The target is a DUF3658 domain-containing protein from Collinsella intestinalis.

Target sequence: MSRIEGVFKADREKSWNEFHERLSAVDGEIRAWSTNATHEKLALCYTCSILHTHSLKLLVLERKYPENMDWDKPFPITTTRIHLVDCRSCANEWNEVVAAERDVFDRRIRICENNRIKSVSENHFDLFIRDYLTKCKLDDGDVYTMLPFLMTDEIERMTGNLILPEFFSIRLCRIFGYDRNPWCPTVGVW

Starting binder sequence: MVISILFVYSYDFLYNLFFGGDDDDDARPPFSFVPADDLTEEEVNEIRSESRRAVLRVAALRL

Computed backbone of the complex, before any changes:
Amino acid sequence: MSRIEGVFKADREKSWNEFHERLSAVDGEIRAWSTNATHEKLALCYTCSILHTHSLKLLVLERKYPENMDWDKPFPITTTRIHLVDCRSCANEWNEVVAAERDVFDRRIRICENNRIKSVSENHFDLFIRDYLTKCKLDDGDVYTMLPFLMTDEIERMTGNLILPEFFSIRLCRIFGYDRNPWCPTVGVW
Amino acid sequence: MVISILFVYSYDFLYNLFFGGDDDDDARPPFSFVPADDLTEEEVNEIRSESRRAVLRVAALRL
Repeated sequence: MSRIEGVFKADREKSWNEFHERLSAVDGEIRAWSTNATHEKLALCYTCSILHTHSLKLLVLERKYPENMDWDKPFPITTTRIHLVDCRSCANEWNEVVAAERDVFDRRIRICENNRIKSVSENHFDLFIRDYLTKCKLDDGDVYTMLPFLMTDEIERMTGNLILPEFFSIRLCRIFGYDRNPWCPTVGVW
Repeated sequence: MVISILFVYSYDFLYNLFFGGDDDDDARPPFSFVPADDLTEEEVNEIRSESRRAVLRVAALRL
């Protein structure tokens, strides 16, 4: 608990400088807790891009969420395996991610699929969204209000990827034909 | 074995991942780290759960 609070209160720049200092002092193995979730894979790829000579031991935790996941509890981890990470391959993957950010002609999002970060079109989840809408009680005001968060929870349960509710709110606006975003007014409509 | 690490993600990092906002990524670290040399699997999972809750709490405040 206190370590967790300390992480969220820490000066982010000071924490990052300490991270770089610890990395440059390593003369053995680096062990990273990670998953196939996009954001965790990205952090691993970035870390590899600033490492030059070390093999990472990766503790890959296979995520299996129960259908009735209680998000107020720690994640249930059903499998732990240690895998050696190909640092050069992950560093190259980071470079590919950075290069893709300069593509101004296509609004793309990133997912992790088959342990690779891929850029997909903004409508990648539209089939999931339409299917989800057929299964939920849209006339329940609580369901409608929480719809982007419910979709975030379901995608994370299915794939382990944390896709922000704002993204789903934008896609919902496109699917419903809304001119204004009723869930995230500051994000708007794309 | 010399070092174990755990990454903690902010709302801003995930927002920029999906929306390609400002180019402040170069000026700020993309995430925080937690030295994990003495963490149990249960403690790692607690940190992950709290990180998720913190991210979604910020998302909820923007509604």

All structures and outcomes here are computed predictions, and none has been tested experimentally.

The first candidate puts tyrosine in place of the binder's Val44 and methionine in place of Ala59, both in its second helix. The valine rests on the target's Trp33, the alanine on its Phe149 and Pro165. Predicted binding is weaker, so the starting design remains the current lead. Both larger residues add contacts, to the target's Glu40 and Glu166 respectively, but the binder's first helix loses some packing, so the bulk may disturb the fit.

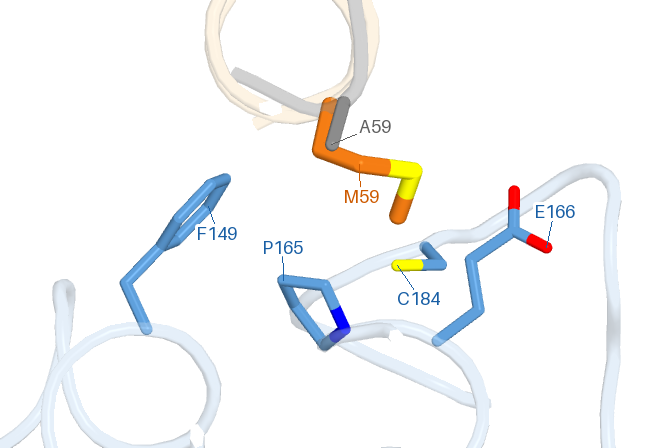
Methionine in place of Ala59 near the target's Phe149, Pro165 and Glu166, with the old side chain gray, the new one orange and target residues blue. Only one of the repeated predictions is pictured each time, with dashes for its possible hydrogen bonds; the text follows the consensus of the predictions, so the two can differ.

Next, the binder takes tyrosine in place of Ser4, leucine in place of Phe19 and lysine in place of Pro30. The first-strand serine grazes the target's Arg31, the first-helix phenylalanine meets Glu166, Phe167, Ile170 and Trp190, and the loop proline touches Tyr46. The calculation favors this set, which becomes the current lead. Tyr4 hydrogen-bonds to the target's Arg31 and packs against it and Leu61, plausibly reinforcing the paired strands. Leu19 keeps the target's Phe167 and Trp190 and Lys30 reaches its Arg12, so the credit cannot be divided.

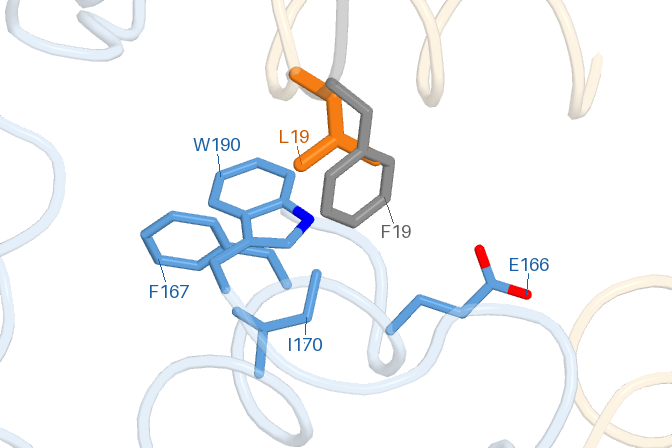
Leucine in place of Phe19, with the target's Glu166, Phe167, Ile170 and Trp190.

On that background come lysine in place of Tyr15, which lies against the target's Leu164, and serine in place of Lys30, beside its Arg12. Predicted binding is essentially unchanged, and neither is kept. Lys15 swaps hydrophobic packing for a salt bridge to the target's Glu166, perhaps an even trade.

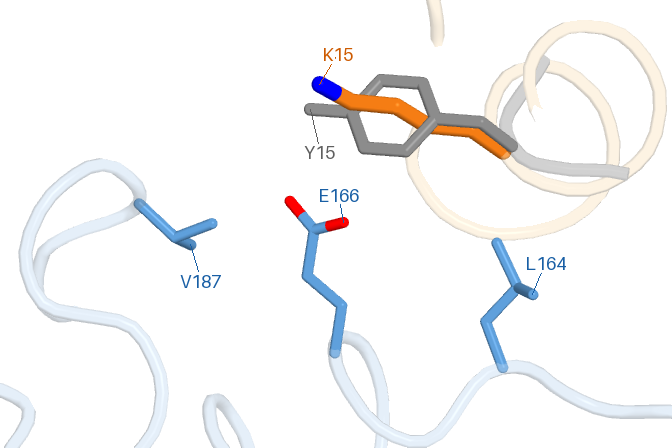
Lysine in place of Tyr15, with the target's Leu164 and Glu166.

Another candidate has isoleucine in place of Phe33, phenylalanine in place of Leu56 and glutamine in place of Arg62. The old second-strand ring covers the target's Ser15, Glu18 and Phe19, the leucine touches Pro165, and the arginine skims Cys184 and its neighbors. The calculation is indifferent, and the current lead stands. Phe56 spreads onto the target's Phe149, Thr152 and Leu162, and Gln62 hydrogen-bonds to its Thr186, yet these additions bring no net gain.

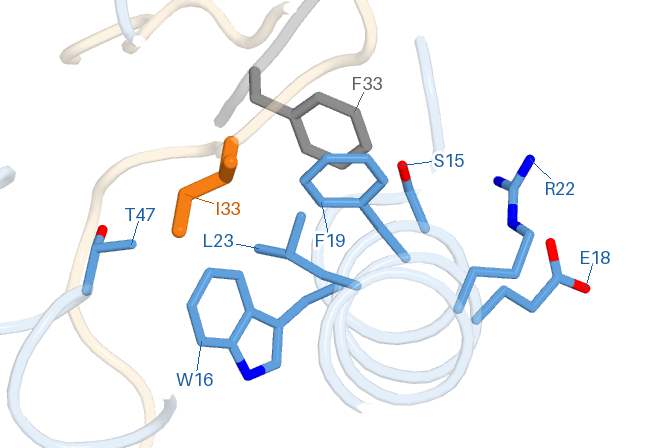
Isoleucine in place of Phe33, with the target's Ser15, Trp16, Glu18 and Phe19.

The binder then receives serine in place of Phe31, asparagine in place of Phe33 and methionine in place of Arg48. The rings lie along the target's Trp16, Ala43 and Tyr46 and around its Phe19, while the arginine pairs with its Glu40. The computed effect is neutral, and nothing carries forward. Ser31 loses the packing and Met48 the salt bridge, but the binder's Phe13 moves onto the target's Ala43 and Tyr46, possibly compensating.

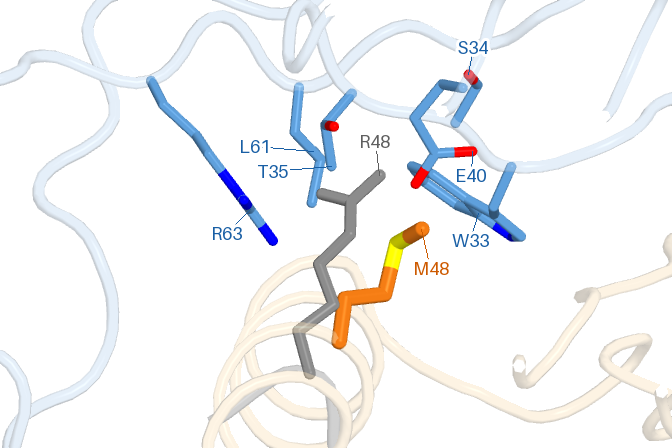
Methionine in place of Arg48, with the target's Ser34, Thr35 and Glu40.

Now consider arginine in place of Tyr4, tyrosine in place of Phe18 and tyrosine in place of Val55. The outgoing residues contact, respectively, the target's Arg31 and Leu61, its Leu162 and Ile163, and, faintly, its Leu162 and Leu164. This combination is strongly disfavored by the calculation and is dropped. Arg4 gives up the hydrogen bond and packing and sets a positive charge beside the target's Arg31. Repulsion is a likely cause, although the new tyrosines, on the target's Ile163 and Leu164, could contribute.

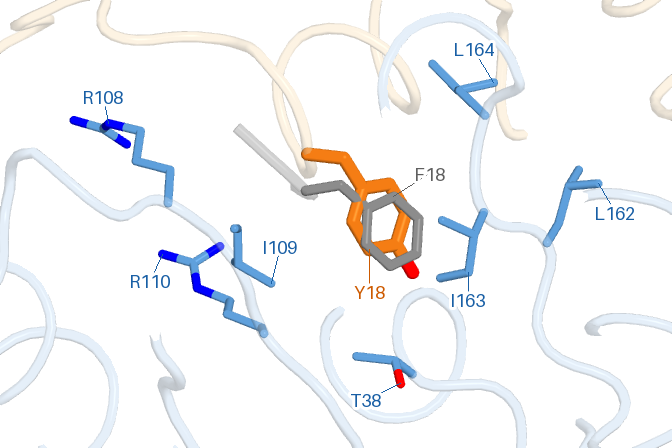
Tyrosine in place of Phe18, with the target's Leu162, Ile163 and Leu164.

In the first helix, a candidate puts glutamate in place of Asp12, which has no stable partner, and glutamine in place of Leu17, which touches the target's Thr38, His39 and Arg110. Predicted binding holds level, leaving the current lead in place. Glu12 forms a salt bridge with the target's Arg12 and Gln17 hydrogen-bonds to its Arg110 backbone, perhaps just offsetting lost packing.

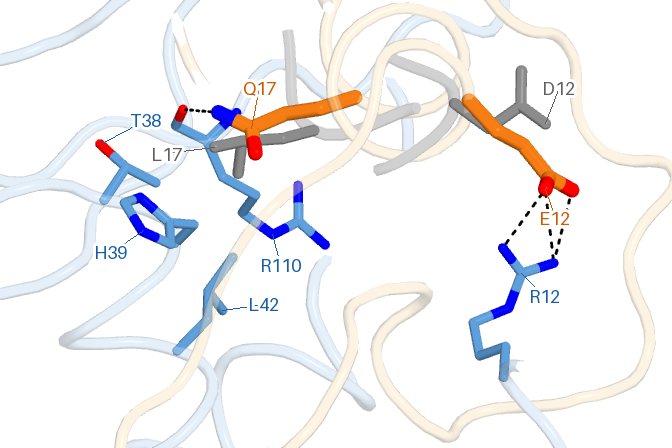
Glutamine in place of Leu17 and glutamate in place of Asp12, with the target's Arg12, Thr38, His39 and Arg110.

The following changes are leucine in place of Ile3, methionine in place of Ile5 and arginine in place of Ala60. The isoleucines pair through their backbones with the target's strand from Glu29 to Trp33 and pack around its Ile30; the alanine touches its Phe149. These are expected neither to help nor to hurt, and are set aside. The backbone bonds and most packing survive, suggesting that the strand accepts other hydrophobic shapes.

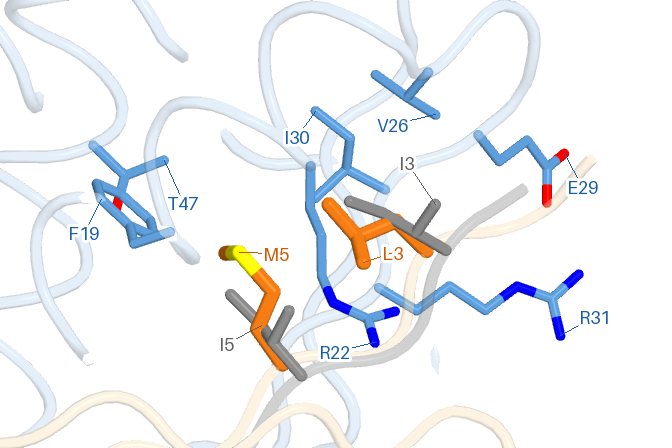
Methionine in place of Ile5 and leucine in place of Ile3, with the target's Phe19, Val26, Ile30 and Arg31.

The second helix then takes tyrosine in place of Arg52, which forms salt bridges with the target's Asp153 and Glu156, and tyrosine in place of the loosely engaged Arg62. The calculation shows no preference, so both arginines stay. Tyr52 hydrogen-bonds to the target's Asp153 and packs on its Glu156 and Leu162, apparently making up for the charge.

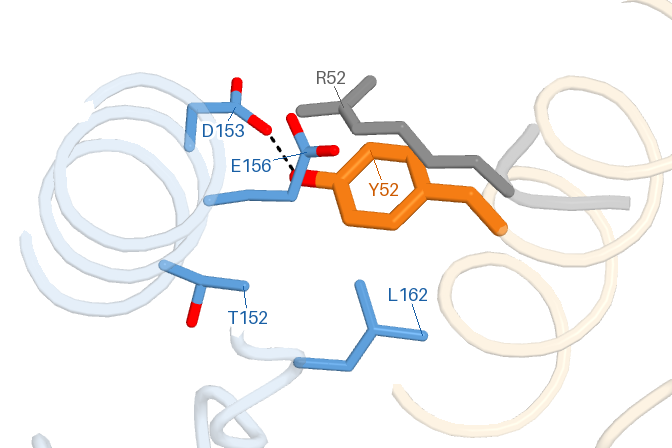
Tyrosine in place of Arg52, with the target's Asp153, Glu156 and Leu162.

A further candidate carries glutamine in place of Tyr11, alanine in place of Lys30 and glutamine in place of Arg48. The loop tyrosine packs on the target's Leu164 and hydrogen-bonds to Glu166, the lysine touches Arg12, and the arginine pairs with Glu40. These changes are expected to hurt and are discarded. All those contacts fade or vanish. Since earlier candidates tolerate replacements at binder positions 30 and 48, losing Tyr11 is the leading suspect.

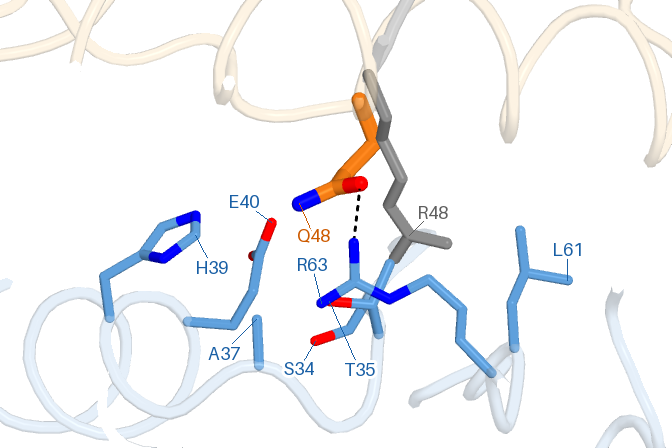
Glutamine in place of Arg48, with the target's Ser34, Thr35 and Glu40.

Next come asparagine in place of Ile3, tryptophan in place of Phe33 and, again, tyrosine in place of Arg52. The originals sit by the target's Val26 and Ile30, its Phe19, and its Asp153 and Glu156. Predicted binding barely moves, and the current lead is retained. Trp33 of the binder reaches the target's Trp16 and Tyr46, while Asn3 preserves the strand pairing, which may matter more there than a hydrophobic side chain.

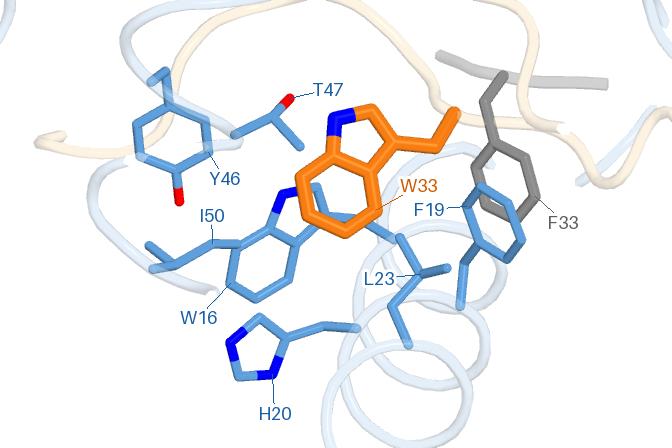
Tryptophan in place of Phe33, with the target's Trp16, Phe19 and Tyr46.

The binder is then given proline in place of Ile5, glutamate in place of Tyr11 and isoleucine in place of Leu63. These positions face the target's Arg31 to Trp33 strand, its Leu164 and Glu166, and its Phe149, Trp183 and Cys184. The set is computed to be highly unfavorable and is abandoned. No reliable bound arrangement emerges, so explanations are tentative: proline lacks the amide hydrogen needed for strand pairing, and glutamate could repel the target's Glu166.

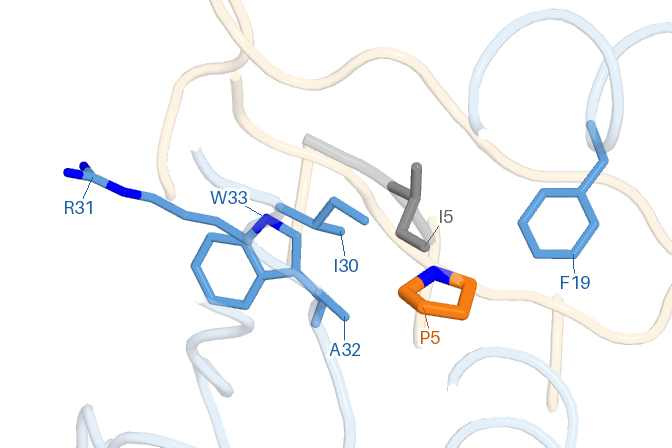
Proline in place of Ile5, overlaid on the earlier design's pose, with the target's Arg31, Ala32 and Trp33.

Another set puts methionine in place of Leu19, phenylalanine in place of Pro29 and tyrosine in place of Lys30. The leucine touches the target's Phe167 and Trp190, the proline its Trp16, Tyr46 and Trp94, and the lysine its Arg12. Predicted binding stays about the same, and none is adopted. Met19 gains contacts while Phe29 leaves the aromatic cluster, so the effects may cancel.

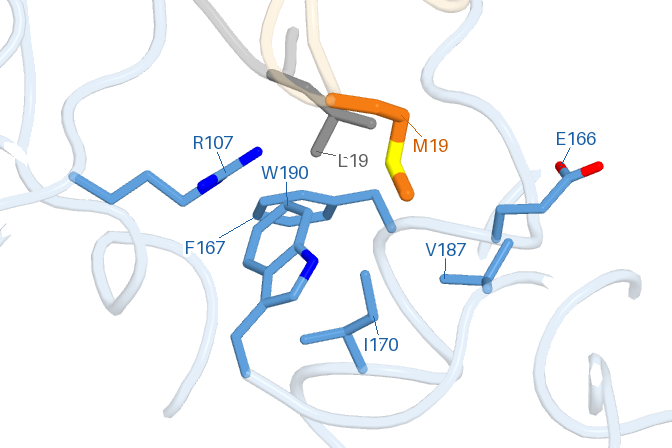
Methionine in place of Leu19, with the target's Glu166, Phe167, Ile170 and Trp190.

Now the binder takes serine in place of Met1, proline in place of Tyr9 and tyrosine in place of Phe18. The terminal methionine touches the target's Val26, the loop tyrosine its His39, Glu40 and Ala43, and the phenylalanine its Leu162 and Ile163. Predicted binding is stronger, making this the current lead. Ser1 adds hydrogen bonds to the target's Asp27 and Gly28, perhaps securing the strand's end, and Pro9 may stiffen the loop. Tyr18 meets the target's Ile109, Ile163 and Phe167; it appears in both a favored and a disfavored candidate, so its own effect is unresolved.

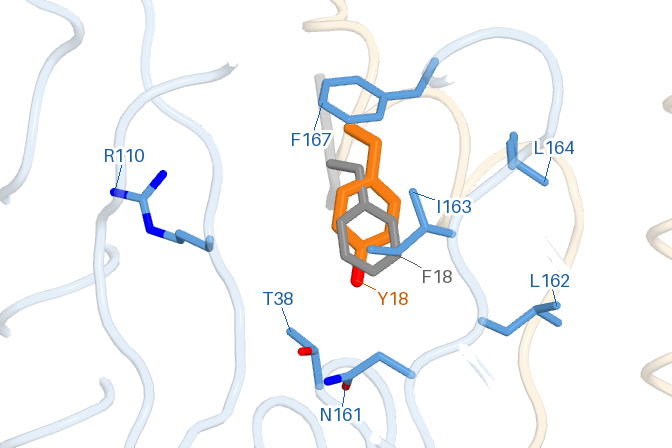
Tyrosine in place of Phe18, with the target's Leu162, Ile163 and Phe167.

Onto this go valine in place of Pro35, a second-strand residue against the target's Arg22, and arginine in place of Ser49, which hydrogen-bonds to its Phe75 backbone. The pair is expected to help and becomes the current lead. Val35 adds packing on the target's Phe19, and the binder's Leu39 gains a backbone bond to its Trp33. Arg49 only brushes the target, so valine's better fit to a strand is the likelier, though untested, explanation.

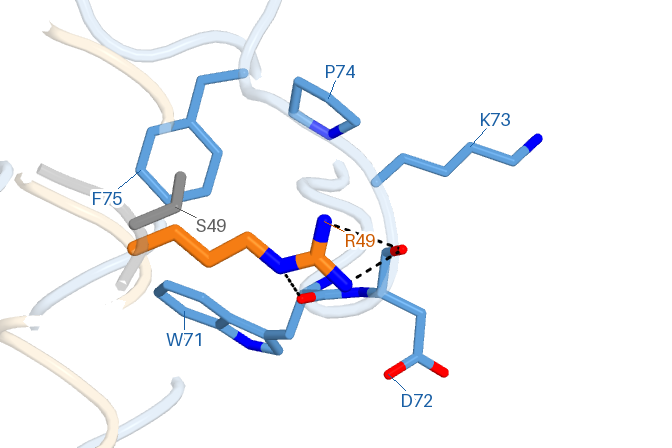
Arginine in place of Ser49, with the target's loop from Trp71 to Phe75.

A candidate follows with isoleucine in place of Val35, glutamate in place of Asp38 and aspartate in place of Asn45. These touch the target's Phe19 and Arg22, its Arg3, and its Phe75, respectively. The calculation finds little difference, and the current lead stays. Ile35 keeps the same partners, and the hydrogen bonds lost at the other two positions seem to cost little.

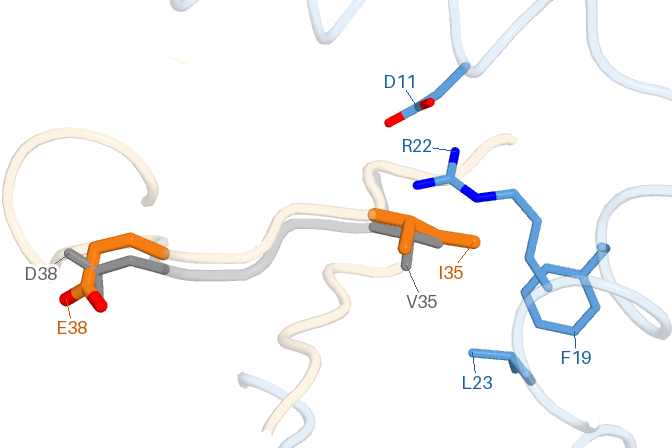
Isoleucine in place of Val35 and glutamate in place of Asp38, with the target's Phe19 and Arg22.

The best design overall therefore carries Ser1, Tyr4, Pro9, Tyr18, Leu19, Lys30, Val35 and Arg49. Its interface is confidently modelled, and its predicted binding is much stronger than the starting design's.

Final binder sequence: SVIYILFVPSYDFLYNLYLGGDDDDDARPKFSFVVADDLTEEEVNEIRRESRRAVLRVAALRL

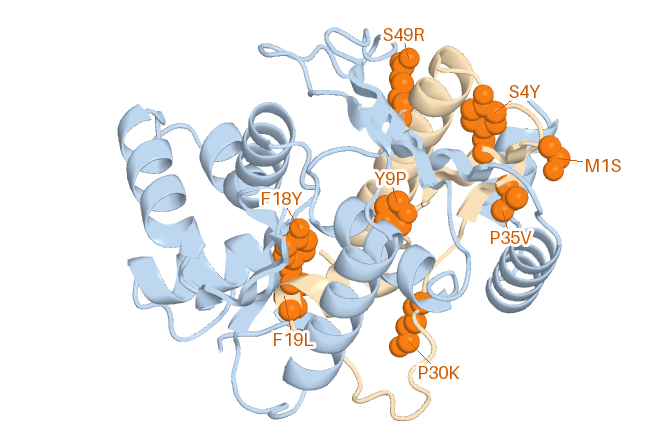
The final complex, with the target pale blue, the binder pale orange and side chains that differ from the start as orange spheres.

For this target, the predictions favor a binder strand paired with the target's Glu29 to Trp33, with serine at binder position 1, tyrosine at 4 and a hydrophobic residue at 5. They favor keeping the binder's Tyr11 against the target's Leu164 and Glu166, hydrophobic or aromatic residues at binder positions 14, 18 and 19 along the target's Leu162 to Phe167, and valine or isoleucine at 35 over its Phe19. Binder position 52 accepts arginine or tyrosine facing the target's Asp153 and Glu156, while 30 and 33 tolerate varied chemistry. Though each is tested only alongside other changes, the things to avoid in the binder appear to be proline at 5, positive charge at 4, glutamine or glutamate at 11, and added bulk at 44 and 59 together.